# Fitting a helical minibinder to a transglycosylase SLT protein

The starting design is a 64-residue helical minibinder that sits against the N-terminal region of its target, a transglycosylase SLT domain-containing protein from Gammaproteobacteria.

Target: MNKAQVFRETVIQPVLARLGEENLAAEELLLGTAVQESLNFMYRRQVGEGPAKGYFQMEPSTHNDIWDNYLKYRQALANDILSFLSNVNANKIDELETNDKYATAMARVHYMRVSAPLPKAGDIAAQARYWKQYYNTPLGKGVPHEYIEKWNKYVIGTTP

Starting design: MESATRRAYRRLIRDPRFYAALLGIIGARTDEEFEGPYREAQRLAPDSPEMQRLLRELEEEHRQ

This is the structural model for those sequences.
């Protein structure tokens, strides 16, 4: 097992189980997103002075928008997300950086807001395009080819 | 199919100390950051050859 497989099994799978979202398509997309955004777990903070936090590199503005405009209306889901926090008084932005389960849960909810269905499990190229369009966005600097290369290198363990 | 390694792993990650040690291992950028969590994980699974093999595989990846 490698770092990506450890993160998959220790963080992603339990989070998805708590959310009632045990499906391989969601699991793969979250793993690929974390590997891409963190450069295989090298960063929990954006390099330099950027605002993004955690292995999923979520910006505080995106985080707050999810709470204010999505979770506010979905109490059962909101309670499941809150259950990942270190305590009831935890600072949620700090938790994005330090609490990998909370960060994973917020990344999953970010994708839940997208009306387009998740790409099929196994279709990494489709997952890379989905990540680019809905997570990194057209304004972000990442490209789908990088996502695929990191998946092959760090998740599968092959070199290009 | 769930291997013996996966079963042992699932059991051990219920221990918060082992969970935290594994997360420290995968996030380590330097040998100095790696050593403490690695030794803690080894200490918490002394009688699991499967987990000791997993930990060696993570050490090999860290060195690359």
């Amino acid at each position: 097992m490698n770092k990506a497989q450890v993160f998959r099994e220790t963080v992603i799978q339990p989070v998805l189980a708590r959310l009632g979202e045990e499906n391989l398509a969601a699991e793969e997309l979250l793993l690929g997103t974390a590997v891409q955004e963190s450069l295989n777990f090298m960063y929990r903070r954006q390099v330099g002075e950027g605002p993004a936090k955690g292995y999923f590199q979520m910006e505080p503005s995106t985080h707050n928008d999810i709470w204010d405009n999505y979770l506010k209306y979905r109490q059962a889901l909101a309670n499941d997300i809150l259950s990942f926090l270190s305590n009831v008084n935890a600072n949620k932005i700090d938790e994005l950086e330090t609490n990998d389960k909370y960060a994973t849960a917020m990344a999953r909810v970010h994708y839940m807001r997208v009306s387009a269905p998740l790409p099929k499990a196994g279709d990494i190229a489709a997952q890379a395009r989905y990540w680019k369009q809905y997570y990194n966005t057209p304004l972000g600097k990442g490209v789908p080819h990088e996502y695929i290369e990191k998946w092959n290198k760090y998740v599968i363990g092959t070199t290009p | 199919m769930e291997s013996a390694t996966r079963r042992a792993y699932r059991r051990l990650i219920r221990d918060p100390r082992f969970y935290a040690a594994l997360l420290g291992i995968i996030g380590a950028r330097t040998d100095e950051e790696f050593e403490g969590p690695y030794r803690e994980a080894q200490r918490l699974a002394p009688d699991s050859p499967e987990m000791q093999r997993l930990l060696r595989e993570l050490e090999e990846e860290h060195r690359q």

Binder helices 1 and 2 rest on the target helix carrying Lys3, Val6, Phe7, Glu9 and Thr10, while helix 4 covers the start of the target chain. All structures and outcomes here are computed, with a predicted interface score standing in for an assay. Each variant is built on the baseline, meaning the best design so far.

## 1. L58D

Problem: What does aspartate do at position 58 in helix 4?

Solution: L58D ranks far worse. Leu58 lies against target Asn2, Lys3 and Val6, whereas the variant cannot be placed reliably. Burying a charge beside valine is probably costly.

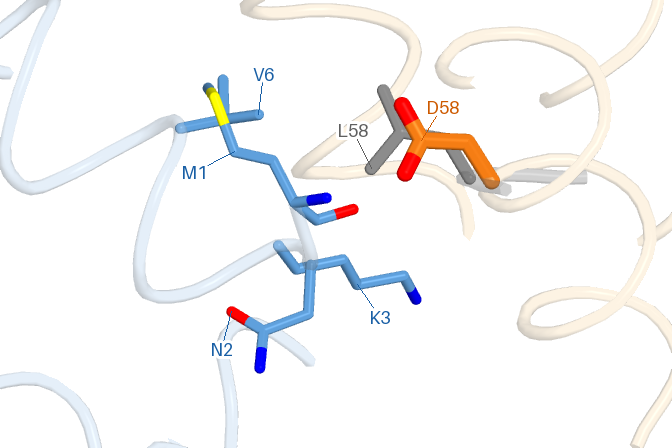
L58D overlaid on the baseline pose, with the old side chain gray, the new one orange and target Met1, Asn2, Lys3 and Val6 blue. Here and below, any dashes link polar atoms that lie close in one sampled model; a bond that most other predictions lack is treated as absent in the text.

## 2. I13Q

Problem: How does polar glutamine compare with isoleucine in helix 1?

Solution: With I13Q, predicted binding is essentially unchanged. Both side chains lean on target Thr10. Elsewhere, binder Ile26 picks up target Phe41, while binder Tyr9 leaves target Met1. The baseline keeps Ile13.

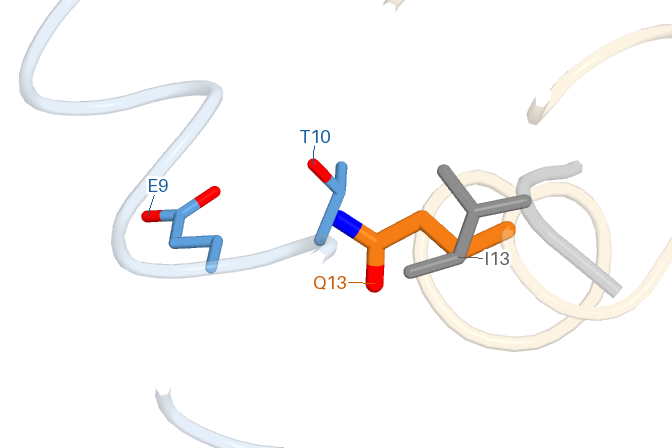
I13Q beside target Glu9 and Thr10.

## 3. L58F and E61M

Problem: What if helix 4 takes both phenylalanine and methionine?

Solution: L58F with E61M brings a large predicted loss. Binder Glu61 normally touches target Asn2 and hydrogen-bonds to the Lys3 backbone. Methionine is ill suited to that bond, and phenylalanine may crowd Leu58's spot, but without a dependable pose neither can be singled out.

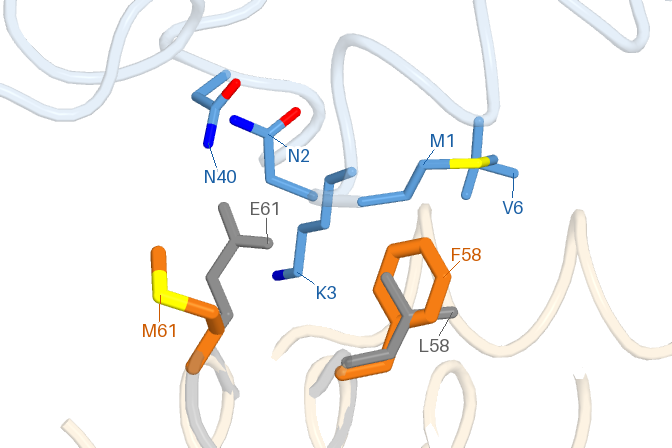
L58F and E61M on the baseline pose, near target Asn2, Lys3 and Val6.

## 4. Y19F and L58V

Problem: How does trimming side chains in helices 2 and 4 play out?

Solution: The Y19F, L58V variant is predicted to bind far more weakly, and its placement is uncertain. Binder Tyr19, which meets target Thr10 and Lys101, loses its hydroxyl, while valine shortens position 58's reach toward target Val6. Either could matter.

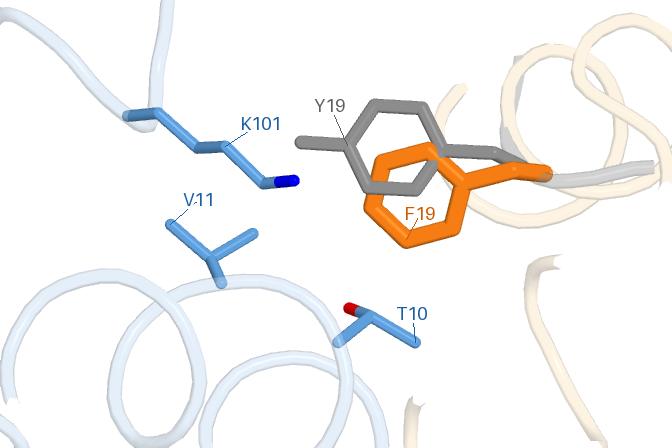
Y19F superimposed on the baseline pose, with target Thr10, Val11 and Lys101.

## 5. A28V and E57D

Problem: What comes of a bulkier loop residue and a shorter acid in helix 4?

Solution: A28V with E57D is far inferior by the score. Binder Ala28 only grazes target Lys3, while Glu57 hydrogen-bonds to the backbone of target Met1. Valine might strain the loop, or aspartate weaken the helix; no trustworthy complex emerges to tell.

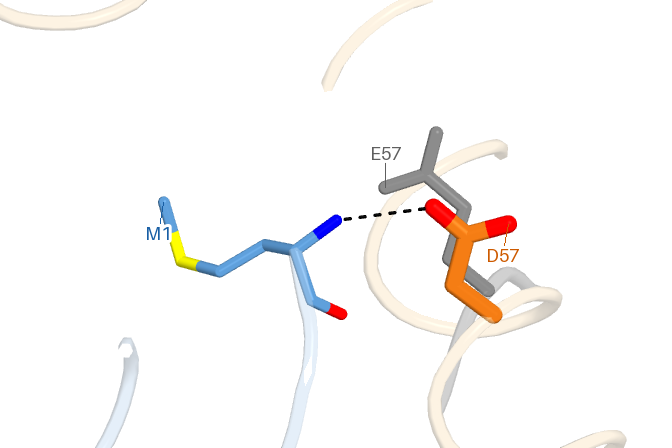
E57D beside target Met1.

## 6. L23W

Problem: What happens with tryptophan in helix 2?

Solution: L23W sharply reduces predicted binding. Leu23 merely brushes target Thr10, Val11 and Asp100, yet the variant finds no convincing fit. Light contact apparently need not mean room for a large ring.

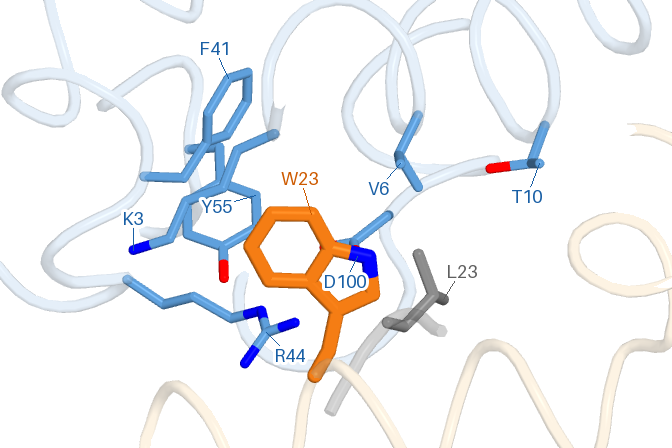
L23W amid target Thr10, Phe41, Arg44, Tyr55 and Asp100.

## 7. Y9H and E57M

Problem: How do histidine in helix 1 and methionine in helix 4 fare together?

Solution: Y9H with E57M ranks much worse, with no clear binding mode. Histidine offers less surface than binder Tyr9, which covers target Met1 and Glu9, and methionine removes Glu57's hydrogen-bonding group. Their effects cannot be separated.

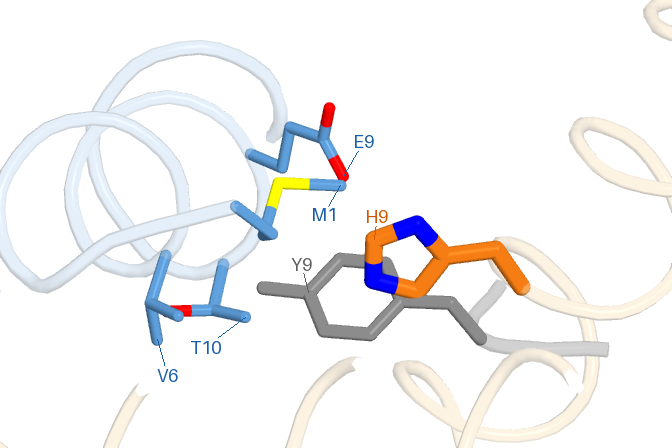
Y9H with target Met1, Val6, Glu9 and Thr10.

## 8. I13R and E57M

Problem: What if that methionine is paired with arginine in helix 1?

Solution: I13R with E57M gives a large predicted loss. Arg13 keeps the contact with target Thr10 and hydrogen-bonds to the Glu9 backbone, and binder Ile26 gains target Phe41. Met57 gives up the bond to target Met1. These mixed changes do not readily explain the drop.

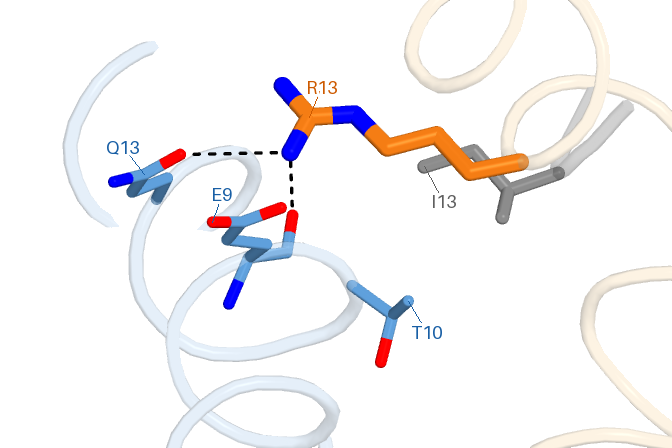
I13R near target Glu9, Thr10 and Gln13.

## 9. E57N

Problem: What does changing position 57 alone reveal?

Solution: E57N ranks about level with the baseline and is not kept. The shorter, neutral asparagine scarcely reaches target Met1, suggesting that Glu57's hydrogen bond is dispensable and that its loss alone does not explain the earlier pairs.

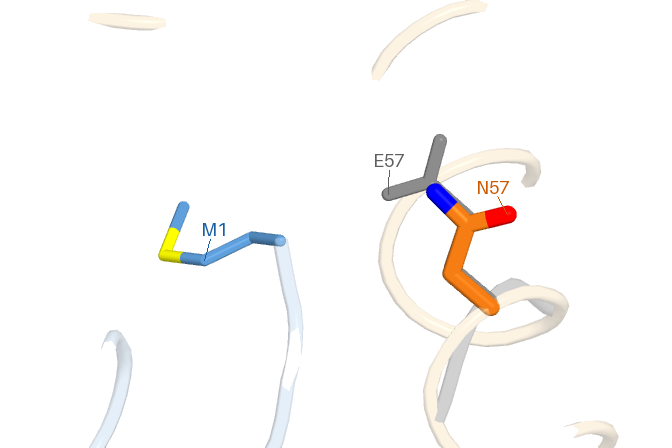
E57N next to target Met1.

## 10. G27T and L54I

Problem: How do beta-branched residues suit helices 2 and 4?

Solution: Predicted binding is greatly reduced by G27T with L54I, and the docking becomes unreliable. Binder Gly27 skims target Phe41 and Tyr55, perhaps leaving no space for threonine. Isoleucine could also disturb the fit of binder position 54 against target Met1.

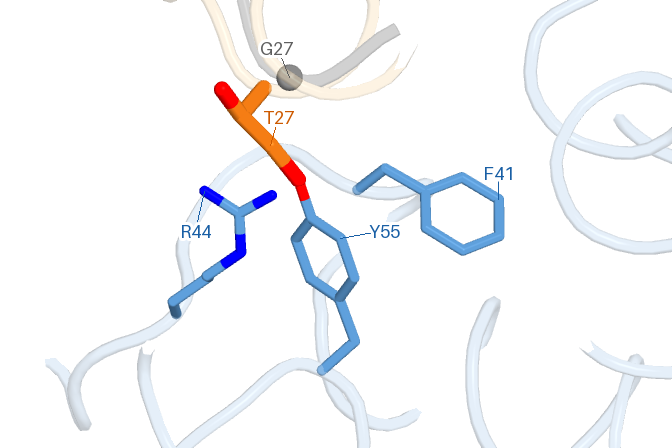
G27T with target Phe41, Arg44 and Tyr55.

## 11. R7E

Problem: What does reversing a charge in helix 1 do?

Solution: R7E is predicted to bind more tightly and becomes the baseline. Neither residue contacts the target consistently, but binder Tyr9 gains a hydrogen bond to target Thr10. The effect seems indirect: glutamate may ease repulsion within this arginine-rich helix.

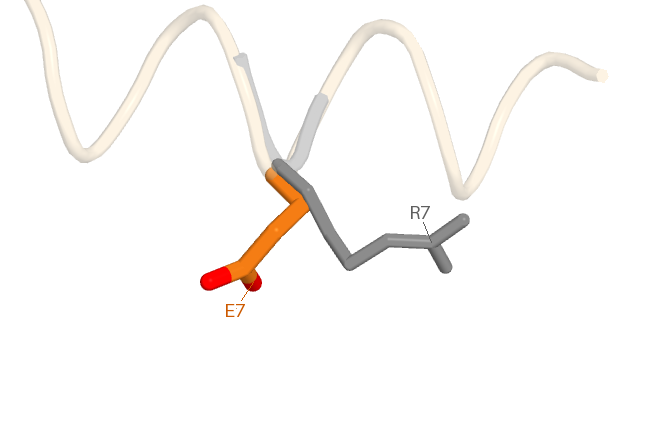
R7E, with no target residue close enough to draw.

## 12. E61Q

Problem: How does an amide compare with the acid at position 61?

Solution: E61Q is far inferior by the score. Glutamine retains the contact with target Asn2 and the bond to the Lys3 backbone, but no longer nestles against Lys3. The two chains' Met1 residues also meet. Negative charge near the target's lysine may be what counts.

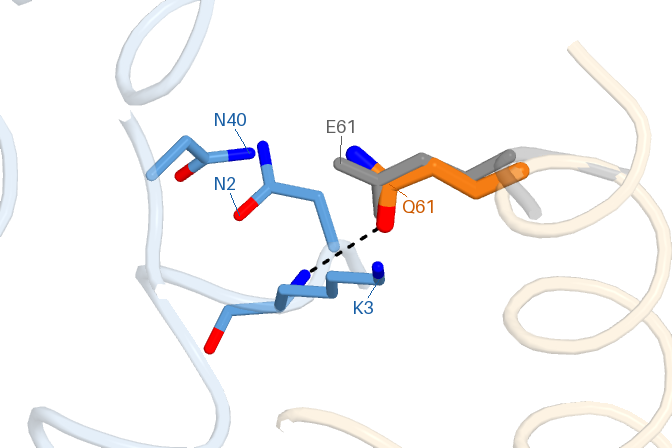
E61Q beside target Asn2, Lys3 and Asn40.

## 13. R6K

Problem: Does the choice of positive residue matter at position 6 in helix 1?

Solution: R6K leaves predicted binding about the same. Lysine preserves the salt bridge to target Glu9, which plausibly explains the tie, and binder Met1 gains contact with target Met1. The baseline stands.

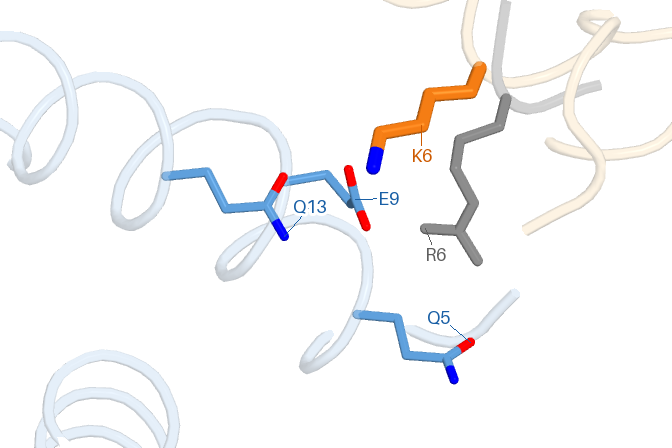
R6K with target Gln5, Glu9 and Gln13.

## 14. I26L

Problem: What follows from moving a side-chain branch in helix 2?

Solution: I26L ranks far worse. Ile26 sits on target Lys3, Val6 and Phe7. Leucine trades Val6 for target Phe41 and Tyr55 and adds a backbone hydrogen bond to Lys3, while binder Tyr9's bond to target Thr10 gives way to simple packing. The lost interactions may outweigh the new ones.

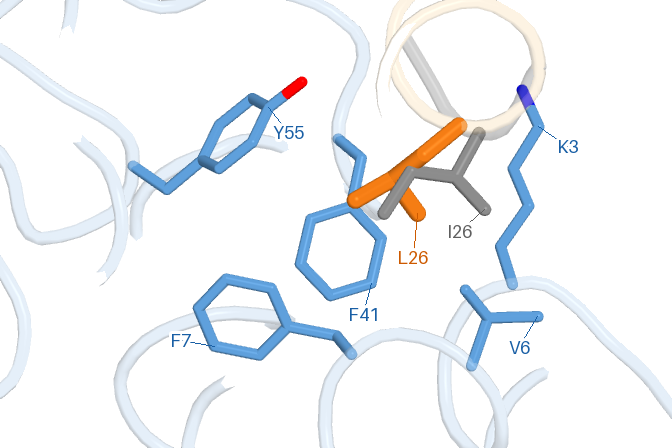
I26L among target Lys3, Val6, Phe7, Phe41 and Tyr55.

## 15. R6K and L22I

Problem: What if lysine at position 6 comes with isoleucine in helix 2?

Solution: R6K with L22I yields a predicted gain, and both join the baseline. Position 6 exchanges its salt bridge with target Glu9 for a hydrogen bond to Gln13, and position 22 shifts from target Val6 to Thr10. Since R6K alone is neutral, L22I appears to make the difference, possibly in concert with lysine.

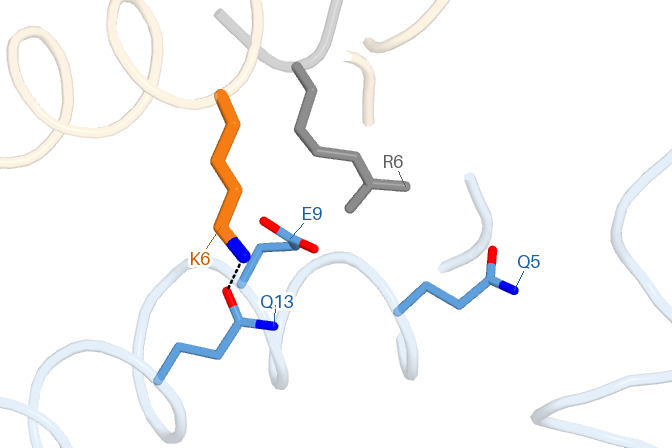
R6K in the paired variant, near target Gln5, Glu9 and Gln13.

## 16. L23N and R29L

Problem: How do a polar residue in helix 2 and a nonpolar one in the following loop combine?

Solution: The L23N, R29L variant is predicted to bind much more weakly and lacks a credible pose. In the baseline, binder Leu23 rests on target Asp100, and binder Arg29 on target Met42. Asparagine may sacrifice packing, though either replacement could be responsible.

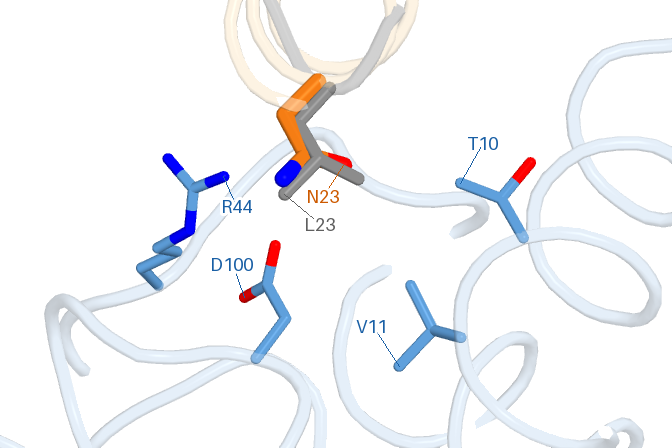
L23N laid over the baseline pose, with target Thr10, Val11, Arg44 and Asp100.

## 17. R29N

Problem: What about asparagine alone at that loop position?

Solution: R29N roughly ties with the baseline and is not adopted. A hydrogen bond to the backbone of target Met42 replaces arginine's packing there, apparently an even trade.

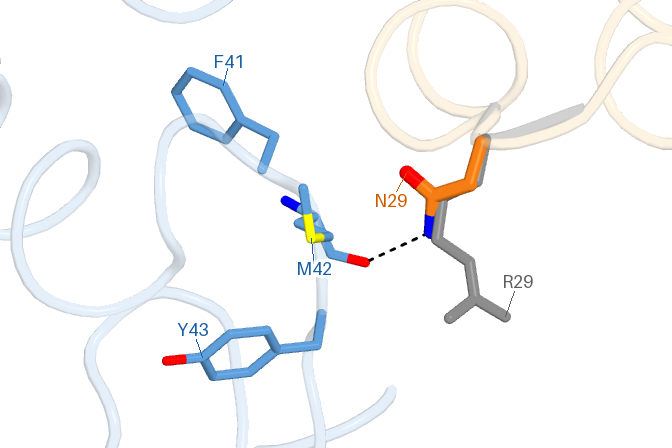
R29N beside target Phe41, Met42 and Tyr43.

## 18. L23I and E61K

Problem: What results from isoleucine in helix 2 plus a charge reversal in helix 4?

Solution: L23I with E61K causes a large predicted loss and leaves the pose unresolved. Lys61 could repel target Lys3, which Glu61 contacts, consistent with the E61Q result. Reshaping position 23 beside target Asp100 may contribute too.

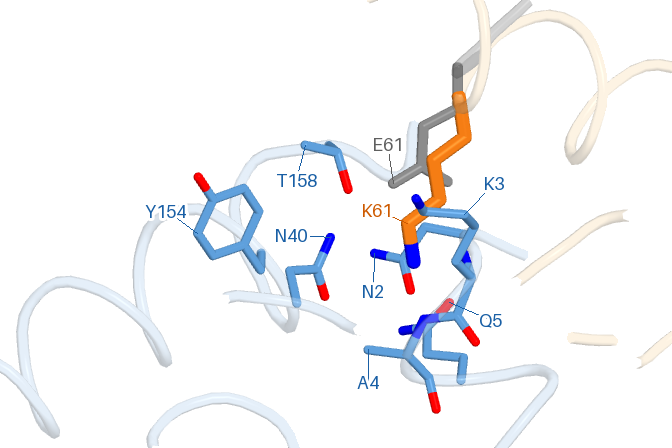
E61K placed on the baseline pose, near target Asn2, Lys3 and Asn40.

## What this target wants

The best design carries R6K, R7E and L22I. It ranks far better than the start, with a confidently predicted interface.

Final design: MESATKEAYRRLIRDPRFYAAILGIIGARTDEEFEGPYREAQRLAPDSPEMQRLLRELEEEHRQ

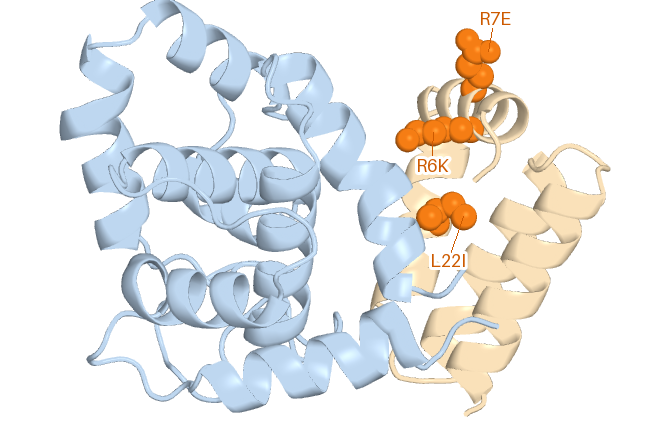
The final complex, with the target pale blue, the binder pale orange and side chains that differ from the start as orange spheres.

The predictions favor closely fitted nonpolar side chains along the target's N-terminal helix: binder Ile26 on target Val6 and Phe7, Leu58 on target Lys3 and Val6, and Ile22 on target Thr10. Binder Tyr9 and Tyr19 also cover Thr10, though neither is varied alone.

Around that core, they favor glutamate at binder position 61, facing target Lys3, and at position 7, away from direct contact. There is some latitude elsewhere in the binder: position 6 accepts arginine or lysine, 13 accepts glutamine, and 29 and 57 accept asparagine.

By these predictions, the things to avoid are aspartate at 58, tryptophan at 23, leucine at 26 and loss of the negative charge at 61.